Nanobody design against an HPt domain-containing protein

The target is an HPt domain-containing protein from Chitinophagaceae bacterium.

Target sequence: MSYNFNPRIDRDFIISMYEEDYPYIAEVFSTTYNQLEPELQLLKQTYFKNDLEATRRLVHKLKPAYGFVGLKEIEALCQDFENRCQTATTTSDLSASFHALMPALEEGCDIIKQEIEKLTAYKP

Starting nanobody, numbered sequentially along the chain: QVQLQESGGGLVQAGGSLRLSCAASGRTFDIYDMGWFRQAPGKEREFVAAINRKGDRTKYVDSVKGRFTISRDNSKNTVYLEMNSLKPEDTAVYYCGASWLHVLHVEKAEYYTYWGQGTQVTVSS

Co-folded model of the target and the binder:
Amino acid sequence: MSYNFNPRIDRDFIISMYEEDYPYIAEVFSTTYNQLEPELQLLKQTYFKNDLEATRRLVHKLKPAYGFVGLKEIEALCQDFENRCQTATTTSDLSASFHALMPALEEGCDIIKQEIEKLTAYKP
Amino acid sequence: QVQLQESGGGLVQAGGSLRLSCAASGRTFDIYDMGWFRQAPGKEREFVAAINRKGDRTKYVDSVKGRFTISRDNSKNTVYLEMNSLKPEDTAVYYCGASWLHVLHVEKAEYYTYWGQGTQVTVSS
């Protein structure tokens, strides 16, 4: 087949989920990007305000959004962070994990944005 | 957060028609994919139909294709299920579900976050 996803995106998952409905896949990626972008800014603010529960809730929300665009590695990092939240008492207990997670979430948004351009240009 | 309320159920003879409505209240309706599920006594909740947030994509379980039509009116915050050529097998409680995830092709209740209370549809032979 002629369309090639970024290798970070799980192509088999995308096709199993959305078939080859590329206009719909473009809609999924576009709306997901628009929803994620402000949530990442809020996540940063929430973490640095030392609000552990709100931080956990935001990561819990972001996790399936990355999964539904096939970014399974990033979804897994979100799950790992959530697991670590279970034993943390403040956000400082999560510093190493958060500073690994946050760049991955931002990179994921960049991947999604670039894929929107490819999907929008694709003519089967 | 959204609250959902189904209506339009009832008793109908086989071959008849019903129109279900699902009214949404609370925040913005147009950020949610919507679906209809049904649950017969002693069975698990099963997928019936879904519609994406723009309203231009739909999905149906095979057993209702050609008989049921899902639609939405975002100006009225309402999802509809037009049910024609009803069969006794369609007897169930029908539930409206909403998801901020893109669930059109997923057909799994676990990805729907908000649910209505359900409306009974009974199709007599």
């Amino acid at each position: 087949m002629s369309y090639n996803f970024n290798p970070r995106i799980d192509r088999d998952f995308i096709i199993s989920m959305y078939e080859e409905d590329y206009p719909y896949i473009a809609e999924v990626f576009s709306t997901t990007y628009n929803q994620l972008e402000p949530e990442l800014q809020l996540l940063k603010q929430t973490y640095f305000k030392n609000d552990l529960e709100a931080t956990r809730r935001l990561v819990h929300k972001l996790k399936p959004a990355y999964g539904f665009v096939g970014l399974k590695e990033i979804e897994a990092l979100c799950q790992d962070f959530e697991n670590r939240c279970q034993t943390a008492t403040t956000t400082s207990d999560l510093s190493a994990s958060f500073h690994a997670l946050m760049p991955a979430l931002e990179e994921g948004c960049d991947i999604i944005k670039q894929e929107i351009e490819k999907l929008t240009a694709y003519k089967p | 957060q959204v609250q959902l309320q189904e209506s339009g159920g009832g008793l109908v003879q086989a071959g008849g028609s019903l129109r279900l409505s699902c009214a949404a209240s609370g925040r913005t309706f147009d950020i949610y994919d919507m679906g209809w599920f049904r649950q017969a006594p002693g069975k698990e909740r099963e997928f019936v139909a879904a519609i994406n947030r723009k309203g231009d994509r739909t999905k149906y379980v095979d057993s209702v294709k050609g008989r049921f039509t899902i639609s939405r009116d975002n100006s009225k915050n309402t999802v509809y299920l037009e049910m024609n050529s009803l069969k006794p097998e369609d007897t169930a409680v029908y539930y409206c579900g909403a998801s901020w995830l893109h669930v059109l092709h997923v057909e799994k209740a676990e990805y729907y976050t908000y649910w209505g209370q359900g409306t009974q549809v009974t199709v007599s032979s």

All structures and binding outcomes here are computed from models of the complex, not measured.

1. What does p.Lys54Ser/p.His105Asp/p.Val106Ser do to the starting nanobody? In its CDR2, Lys54 lies against target Glu27; in CDR3, His105 touches target Met17 and Tyr18, and Val106 touches target Met17 and Phe68. Prediction: a large loss, with no reliable pose. Shrinking three contact residues together may remove too much surface.

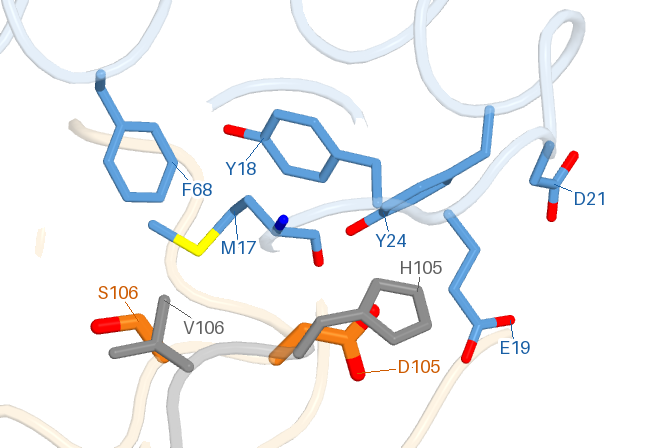
p.His105Asp/p.Val106Ser near target Met17, Tyr18 and Phe68, with old side chains gray, new ones orange and target residues blue. Only one of the repeated predictions is pictured each time, with dashes for its possible hydrogen bonds; the text follows the consensus of the predictions, so the two can differ.

2. How does p.Arg53Tyr/p.Leu101Thr compare with the starting design? Arg53 (CDR2) grazes target Glu27 and Gln35, while Leu101 (CDR3) rests on target Pro64, Ala65 and Phe68. Prediction: the modelled interaction gets much weaker, and the placement is uncertain. Small, polar threonine probably suits that nonpolar patch poorly, though Tyr53 may contribute.

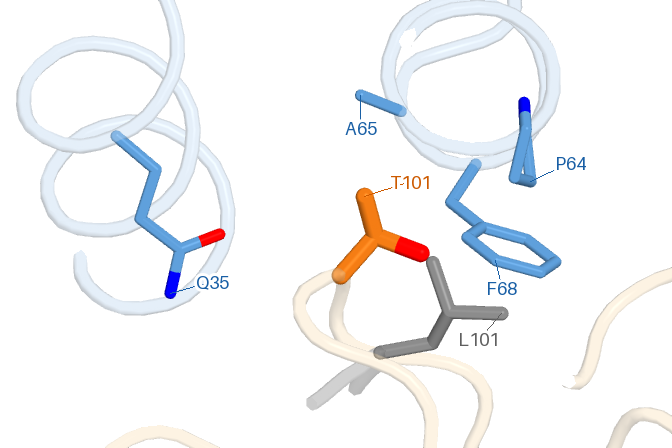
p.Leu101Thr beside target Pro64, Ala65 and Phe68.

3. What follows from p.Leu104Val/p.His105Asn in CDR3? Leu104 touches target Tyr24, and His105 touches target Met17 and Tyr18. Prediction: affinity is higher, and this variant becomes the parent sequence. Val104 keeps the Tyr24 contact, Asn105 touches Met17 and hydrogen-bonds to its backbone, and binder Val103 now reaches target Phe68. The new bond may help anchor the loop.

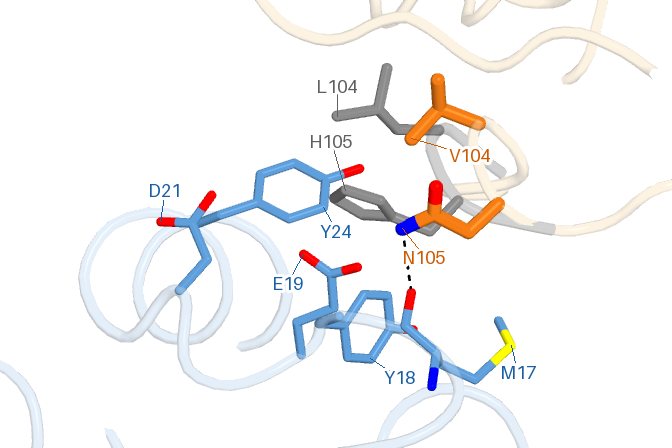
p.His105Asn/p.Leu104Val near target Met17, Tyr18 and Tyr24.

4. How does p.Asn105Pro/p.Val106Ser fare? Asn105 bonds to the backbone of target Met17, and Val106 contacts target Met17 and Phe68. Prediction: the variant ranks far below the parent sequence and has no dependable pose. Proline cannot donate a hydrogen bond and constrains the loop, either of which could explain this.

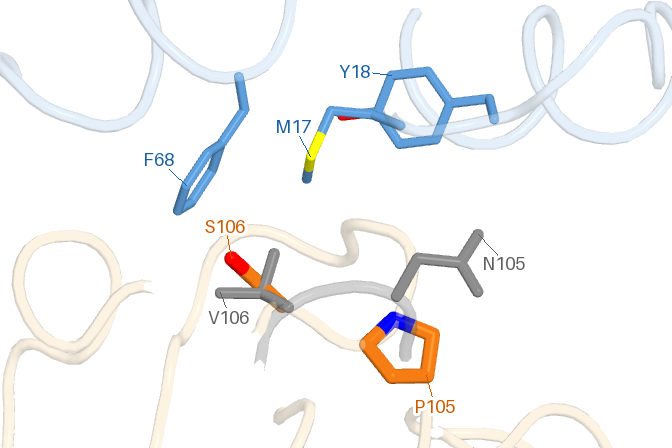
p.Asn105Pro/p.Val106Ser beside target Met17, Tyr18 and Phe68.

5. What is the effect of p.His102Phe/p.Val104Ile? His102 (CDR3) sits on target Val28 and Thr31, hydrogen-bonding to the latter, and Val104 meets target Tyr24. Prediction: binding is much weaker, with no settled complex. Phenylalanine gives up the hydrogen bond and isoleucine adds bulk nearby, but the contacts do not reveal which matters.

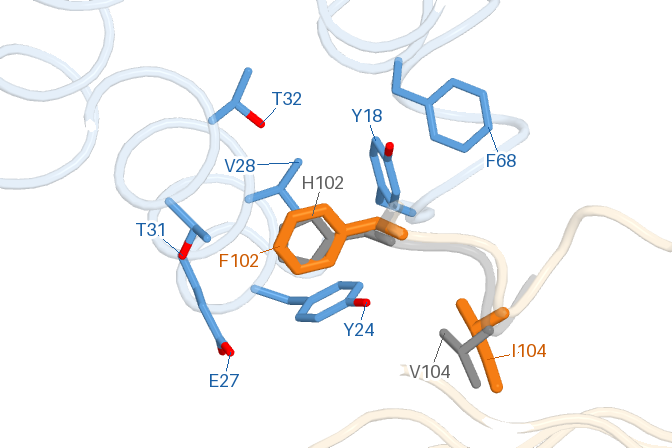
p.His102Phe/p.Val104Ile near target Tyr24, Val28 and Thr31.

6. Where does p.Arg57Asn/p.Tyr111Phe rank? Arg57 (CDR2) forms a salt bridge with target Asp21 and leans on target Tyr24; Tyr111 (CDR3) touches target Pro64 and Phe68. Prediction: far lower, without a trustworthy pose. Losing the charge opposite Asp21 seems a likelier cause than losing the tyrosine hydroxyl.

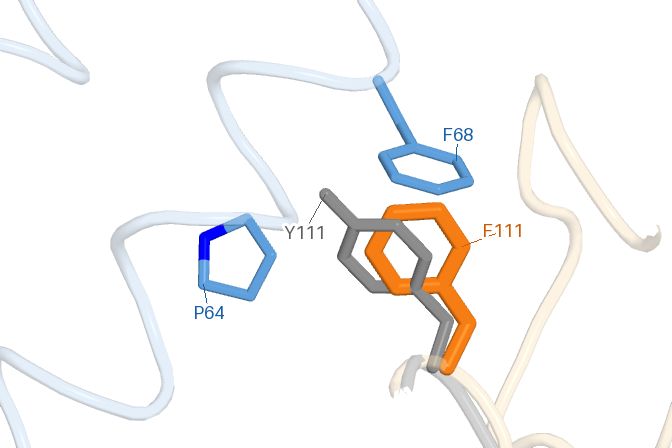
p.Tyr111Phe, overlaid on the parent's pose, beside target Pro64 and Phe68.

7. What happens with p.Arg53Tyr/p.Lys54Tyr/p.Asn105Trp? Arg53 brushes target Glu27 and Gln35, Lys54 now forms a salt bridge with Glu27, and Asn105 bonds to target Met17. Prediction: affinity is much lower, and no clear pose emerges. The bulky rings remove two positive charges near an acidic residue and replace the bonding amide, and any of these may be costly.

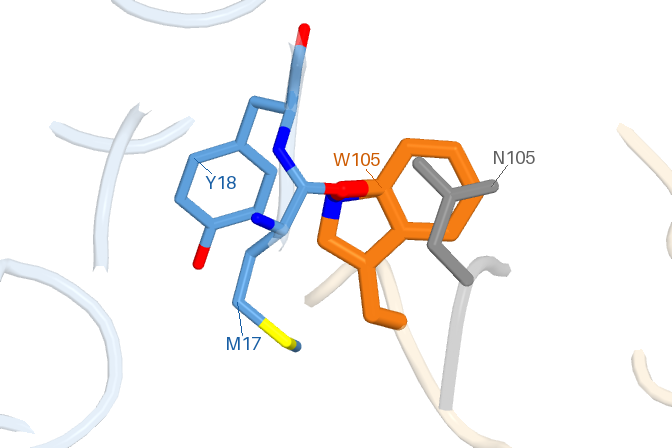
p.Asn105Trp beside target Met17 and Tyr18.

8. What does p.Lys54Arg/p.Arg57Lys change? Lys54 pairs with target Glu27, while Arg57 pairs with target Asp21 and touches target Tyr24. Prediction: the variant binds more tightly and becomes the parent sequence. Both salt bridges and the contact of position 57 with Tyr24 persist, although Val104 leaves Tyr24 and Asn105 stops packing against target Met17. The exchanged side chains may fit their acidic partners better, but the contacts alone do not explain the gain.

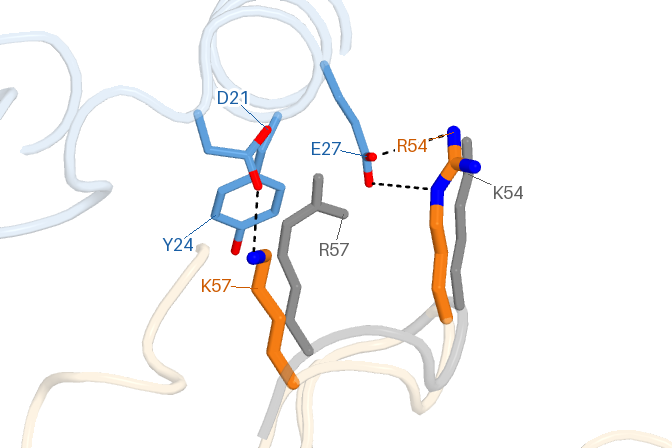
p.Arg57Lys/p.Lys54Arg with target Asp21, Tyr24 and Glu27.

9. What comes of p.Arg54Ile/p.Trp100Ile? Arg54 makes the salt bridge to target Glu27, and Trp100 (CDR3) covers target Gln35, Lys61 and Ala65. Prediction: a large loss that leaves the binder's position unresolved. Isoleucine can pair with neither Glu27 nor Lys61, so both charges may be left facing nonpolar side chains.

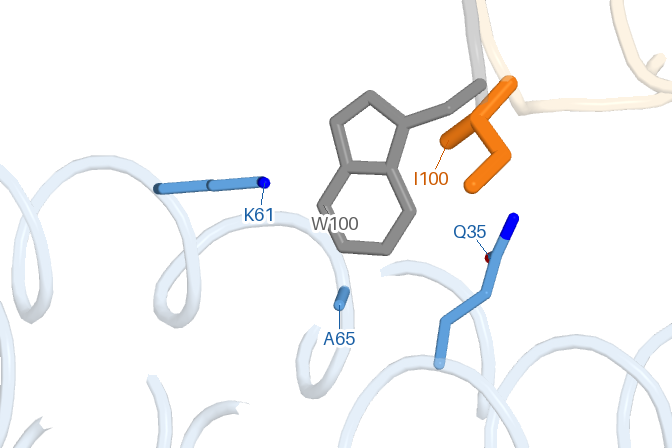
p.Trp100Ile, overlaid on the parent's pose, near target Gln35, Lys61 and Ala65.

10. How does p.Trp100Asp/p.His102Phe/p.Val106Ser compare? Trp100 lies on target Gln35, Lys61 and Ala65; His102 touches target Tyr24 and Val28 and bonds to Thr31; Val106 meets target Met17 and Phe68. Prediction: the modelled interaction gets stronger, giving a new parent sequence. Asp100 forms a salt bridge with Lys61, Phe102 spreads over target Tyr24, Glu27, Val28 and Thr31, and Ser106 still touches Phe68. Charge pairing and broader ring packing plausibly help. Phe102 and Ser106 both appeared in lower-ranked variants, so either their effects depend on context or other substitutions caused those losses.

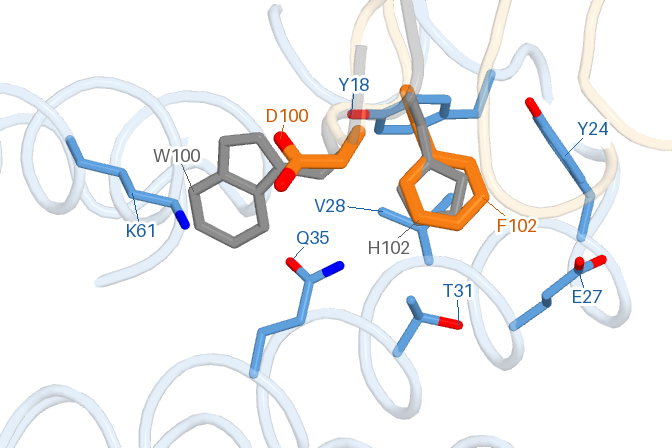
p.His102Phe/p.Trp100Asp near target Tyr24, Val28, Thr31 and Lys61.

11. What results from p.Lys57Arg/p.Asp100Glu/p.Ser106Pro? Lys57 pairs with target Asp21 and touches Tyr24, Asp100 pairs with target Lys61, and Ser106 contacts target Phe68. Prediction: the variant binds much more weakly, with no reliable pose. The charges are preserved and Arg57 made its salt bridge earlier, so proline distorting CDR3 is a reasonable suspect, as is the longer glutamate.

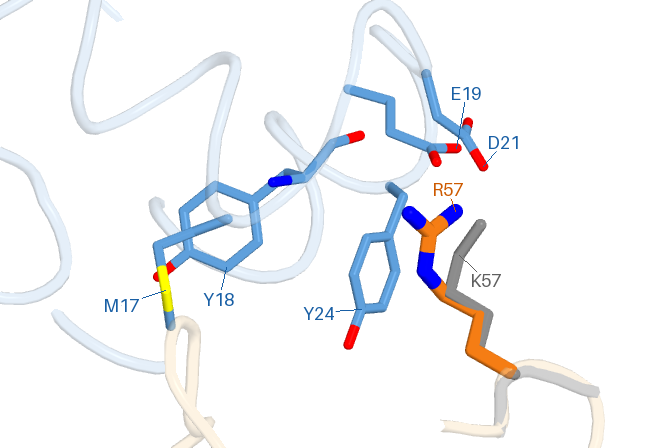
p.Lys57Arg, overlaid on the parent's pose, beside target Asp21 and Tyr24.

12. How does p.Arg54Thr/p.Lys57Tyr/p.Tyr111Arg fare? Arg54 and Lys57 pair with target Glu27 and Asp21, and Tyr111 rests on target Pro64 and Phe68. Prediction: it ranks far lower and finds no stable placement. Removing both CDR2 salt bridges probably matters, and arginine may also suit the nonpolar patch poorly.

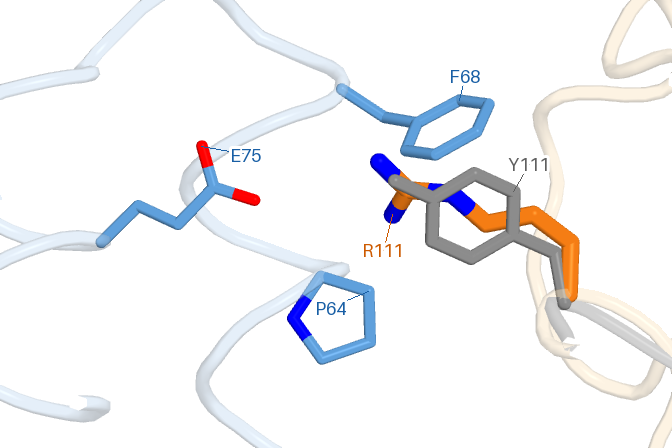
p.Tyr111Arg, overlaid on the parent's pose, near target Pro64, Phe68 and Glu75.

13. What does p.Asn52Ser/p.Tyr111Asp/p.Thr113Asp do? Asn52 (CDR2) grazes target Tyr24, Tyr111 touches target Pro64 and Phe68, and Thr113 (CDR3) has no consistent target contact. Prediction: a gain, and the variant is carried forward as the parent sequence. Asp111 keeps only the Phe68 contact, while Ser52 and Asp113 make no lasting ones. These contacts do not account for the gain, but a ring at 111 appears dispensable.

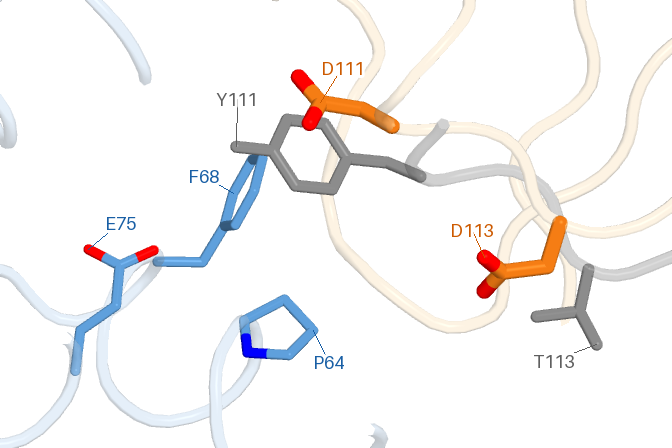
p.Tyr111Asp/p.Thr113Asp with target Pro64, Phe68 and Glu75.

14. What is the effect of p.Asp33Glu/p.Asn105Glu? Asp33 (CDR1) only brushes target Tyr24, while Asn105 touches target Met17 and bonds to its backbone. Prediction: affinity is much lower, and the pose is uncertain. Glutamate lacks asparagine's hydrogen-bond donor, so the Met17 link may be lost.

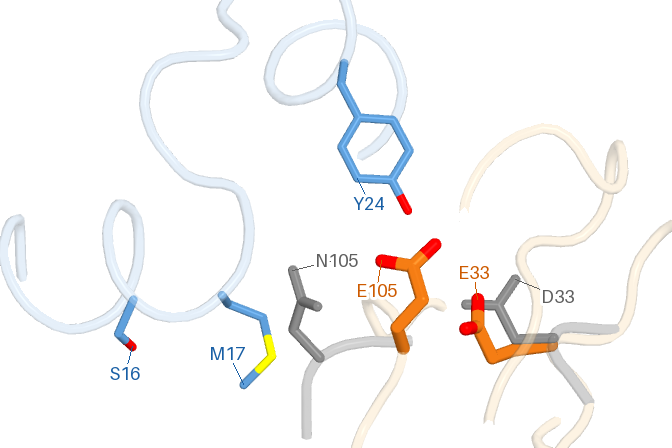
p.Asn105Glu/p.Asp33Glu, overlaid on the parent's pose, near target Ser16, Met17 and Tyr24.

15. What follows from p.Phe102Asn/p.Val103Ile? Phe102 covers target Tyr24, Glu27, Val28 and Thr31, and Val103 touches target Phe68. Prediction: the modelled interaction gets far weaker, with no convincing complex. Asparagine probably covers too little of that helical surface, and the larger isoleucine could add crowding.

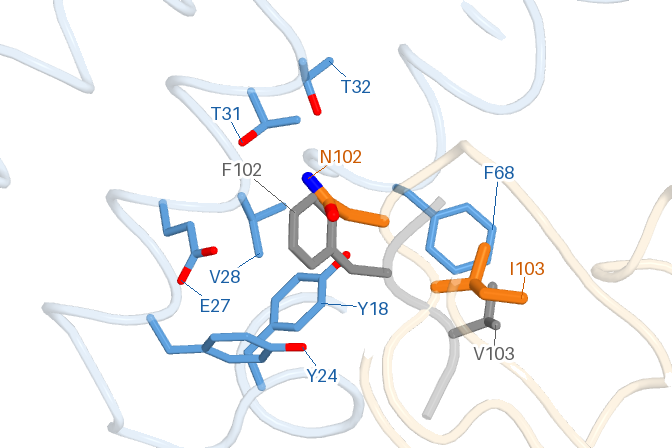
p.Phe102Asn/p.Val103Ile, overlaid on the parent's pose, near target Tyr24, Val28, Thr31 and Phe68.

16. Where does p.Arg54Ser/p.Phe102Trp rank? Arg54 pairs with target Glu27, and Phe102 lies on the same target helix, from Tyr24 to Thr31. Prediction: far below the parent sequence, with no dependable pose. Tryptophan may be too large, but the missing salt bridge could explain the loss by itself.

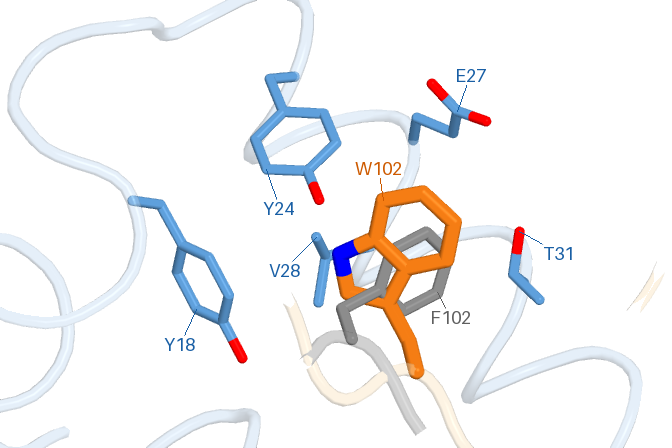
p.Phe102Trp, overlaid on the parent's pose, beside target Tyr24, Glu27, Val28 and Thr31.

17. What happens with p.Asp100Lys/p.Leu101Ile/p.Phe102Tyr? Asp100 now only grazes target Gln35 and Lys61, Leu101 sits on target Pro64, Ala65 and Phe68, and Phe102 covers target Tyr24, Glu27, Val28 and Thr31. Prediction: a large loss, leaving the placement unclear. Lys100 may repel Lys61, while altered branching at 101 and an added hydroxyl at 102 may disturb the packing.

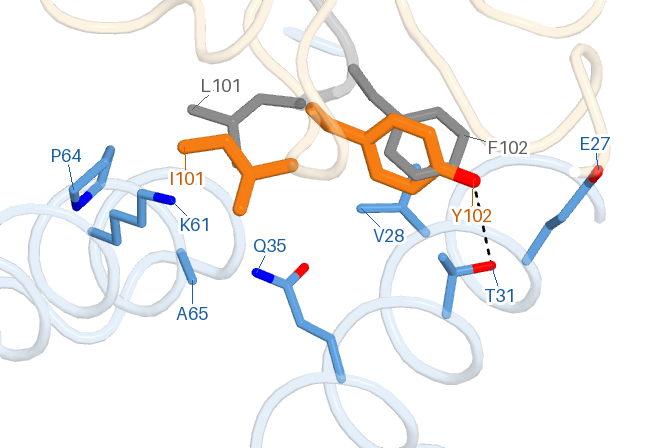
p.Phe102Tyr/p.Leu101Ile near target Val28, Thr31, Pro64 and Ala65.

18. How does p.Arg53Ser/p.Leu101Val/p.Ser106Thr compare? In the parent sequence, Arg53 brushes target Thr31, Leu101 contacts target Pro64, Ala65 and Phe68, and Ser106 now touches target Met17. Prediction: binding is much weaker, without a settled pose. Valine may be too short to fill leucine's place, though its effect cannot be separated from the others.

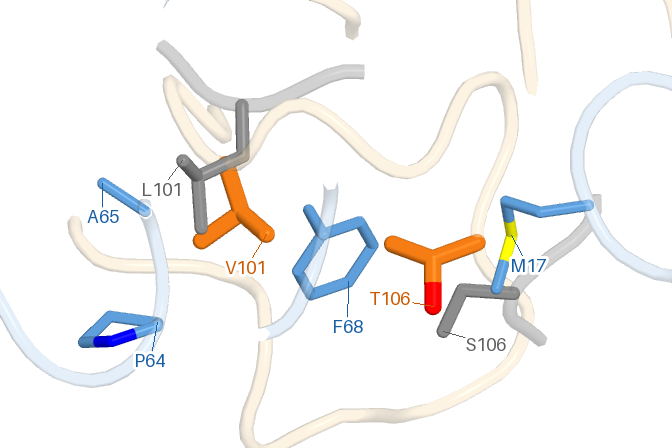
p.Leu101Val/p.Ser106Thr, overlaid on the parent's pose, near target Met17, Pro64, Ala65 and Phe68.

The best design is variant 13, which also carries the substitutions of variants 3, 8 and 10. It ranks far above the starting nanobody, and its interface is predicted with confidence.

Final sequence: QVQLQESGGGLVQAGGSLRLSCAASGRTFDIYDMGWFRQAPGKEREFVAAISRRGDKTKYVDSVKGRFTISRDNSKNTVYLEMNSLKPEDTAVYYCGASDLFVVNSEKAEDYDYWGQGTQVTVSS

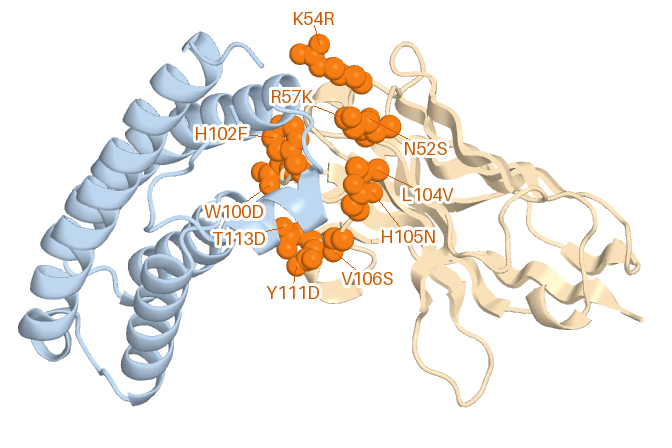
The final complex, with the target pale blue, the binder pale orange and the side chains that differ from the start as orange spheres.

Against this target, the predictions favor positive charges in CDR2: Arg54 for target Glu27, and Lys57 for target Asp21 and Tyr24. In CDR3 they favor a nonpolar core, with Leu101 on target Pro64, Ala65 and Phe68, Phe102 along target Tyr24, Glu27, Val28 and Thr31, and Val103 on Phe68. Beside it, Asn105 supplies a hydrogen bond to the backbone of target Met17, and small polar residues suffice at 106 and 111, where serine touches Met17 and aspartate touches Phe68. Aspartate also suits position 100, although its salt bridge to target Lys61 does not persist.

The predictions disfavor uncharged residues at 54 or 57, beta-branched residues at 101, proline at 105 or 106, and replacing Asn105 or Phe102 once they are in place. Every variant combines substitutions, so these preferences are inferred from recurring patterns, and none is established for a single position.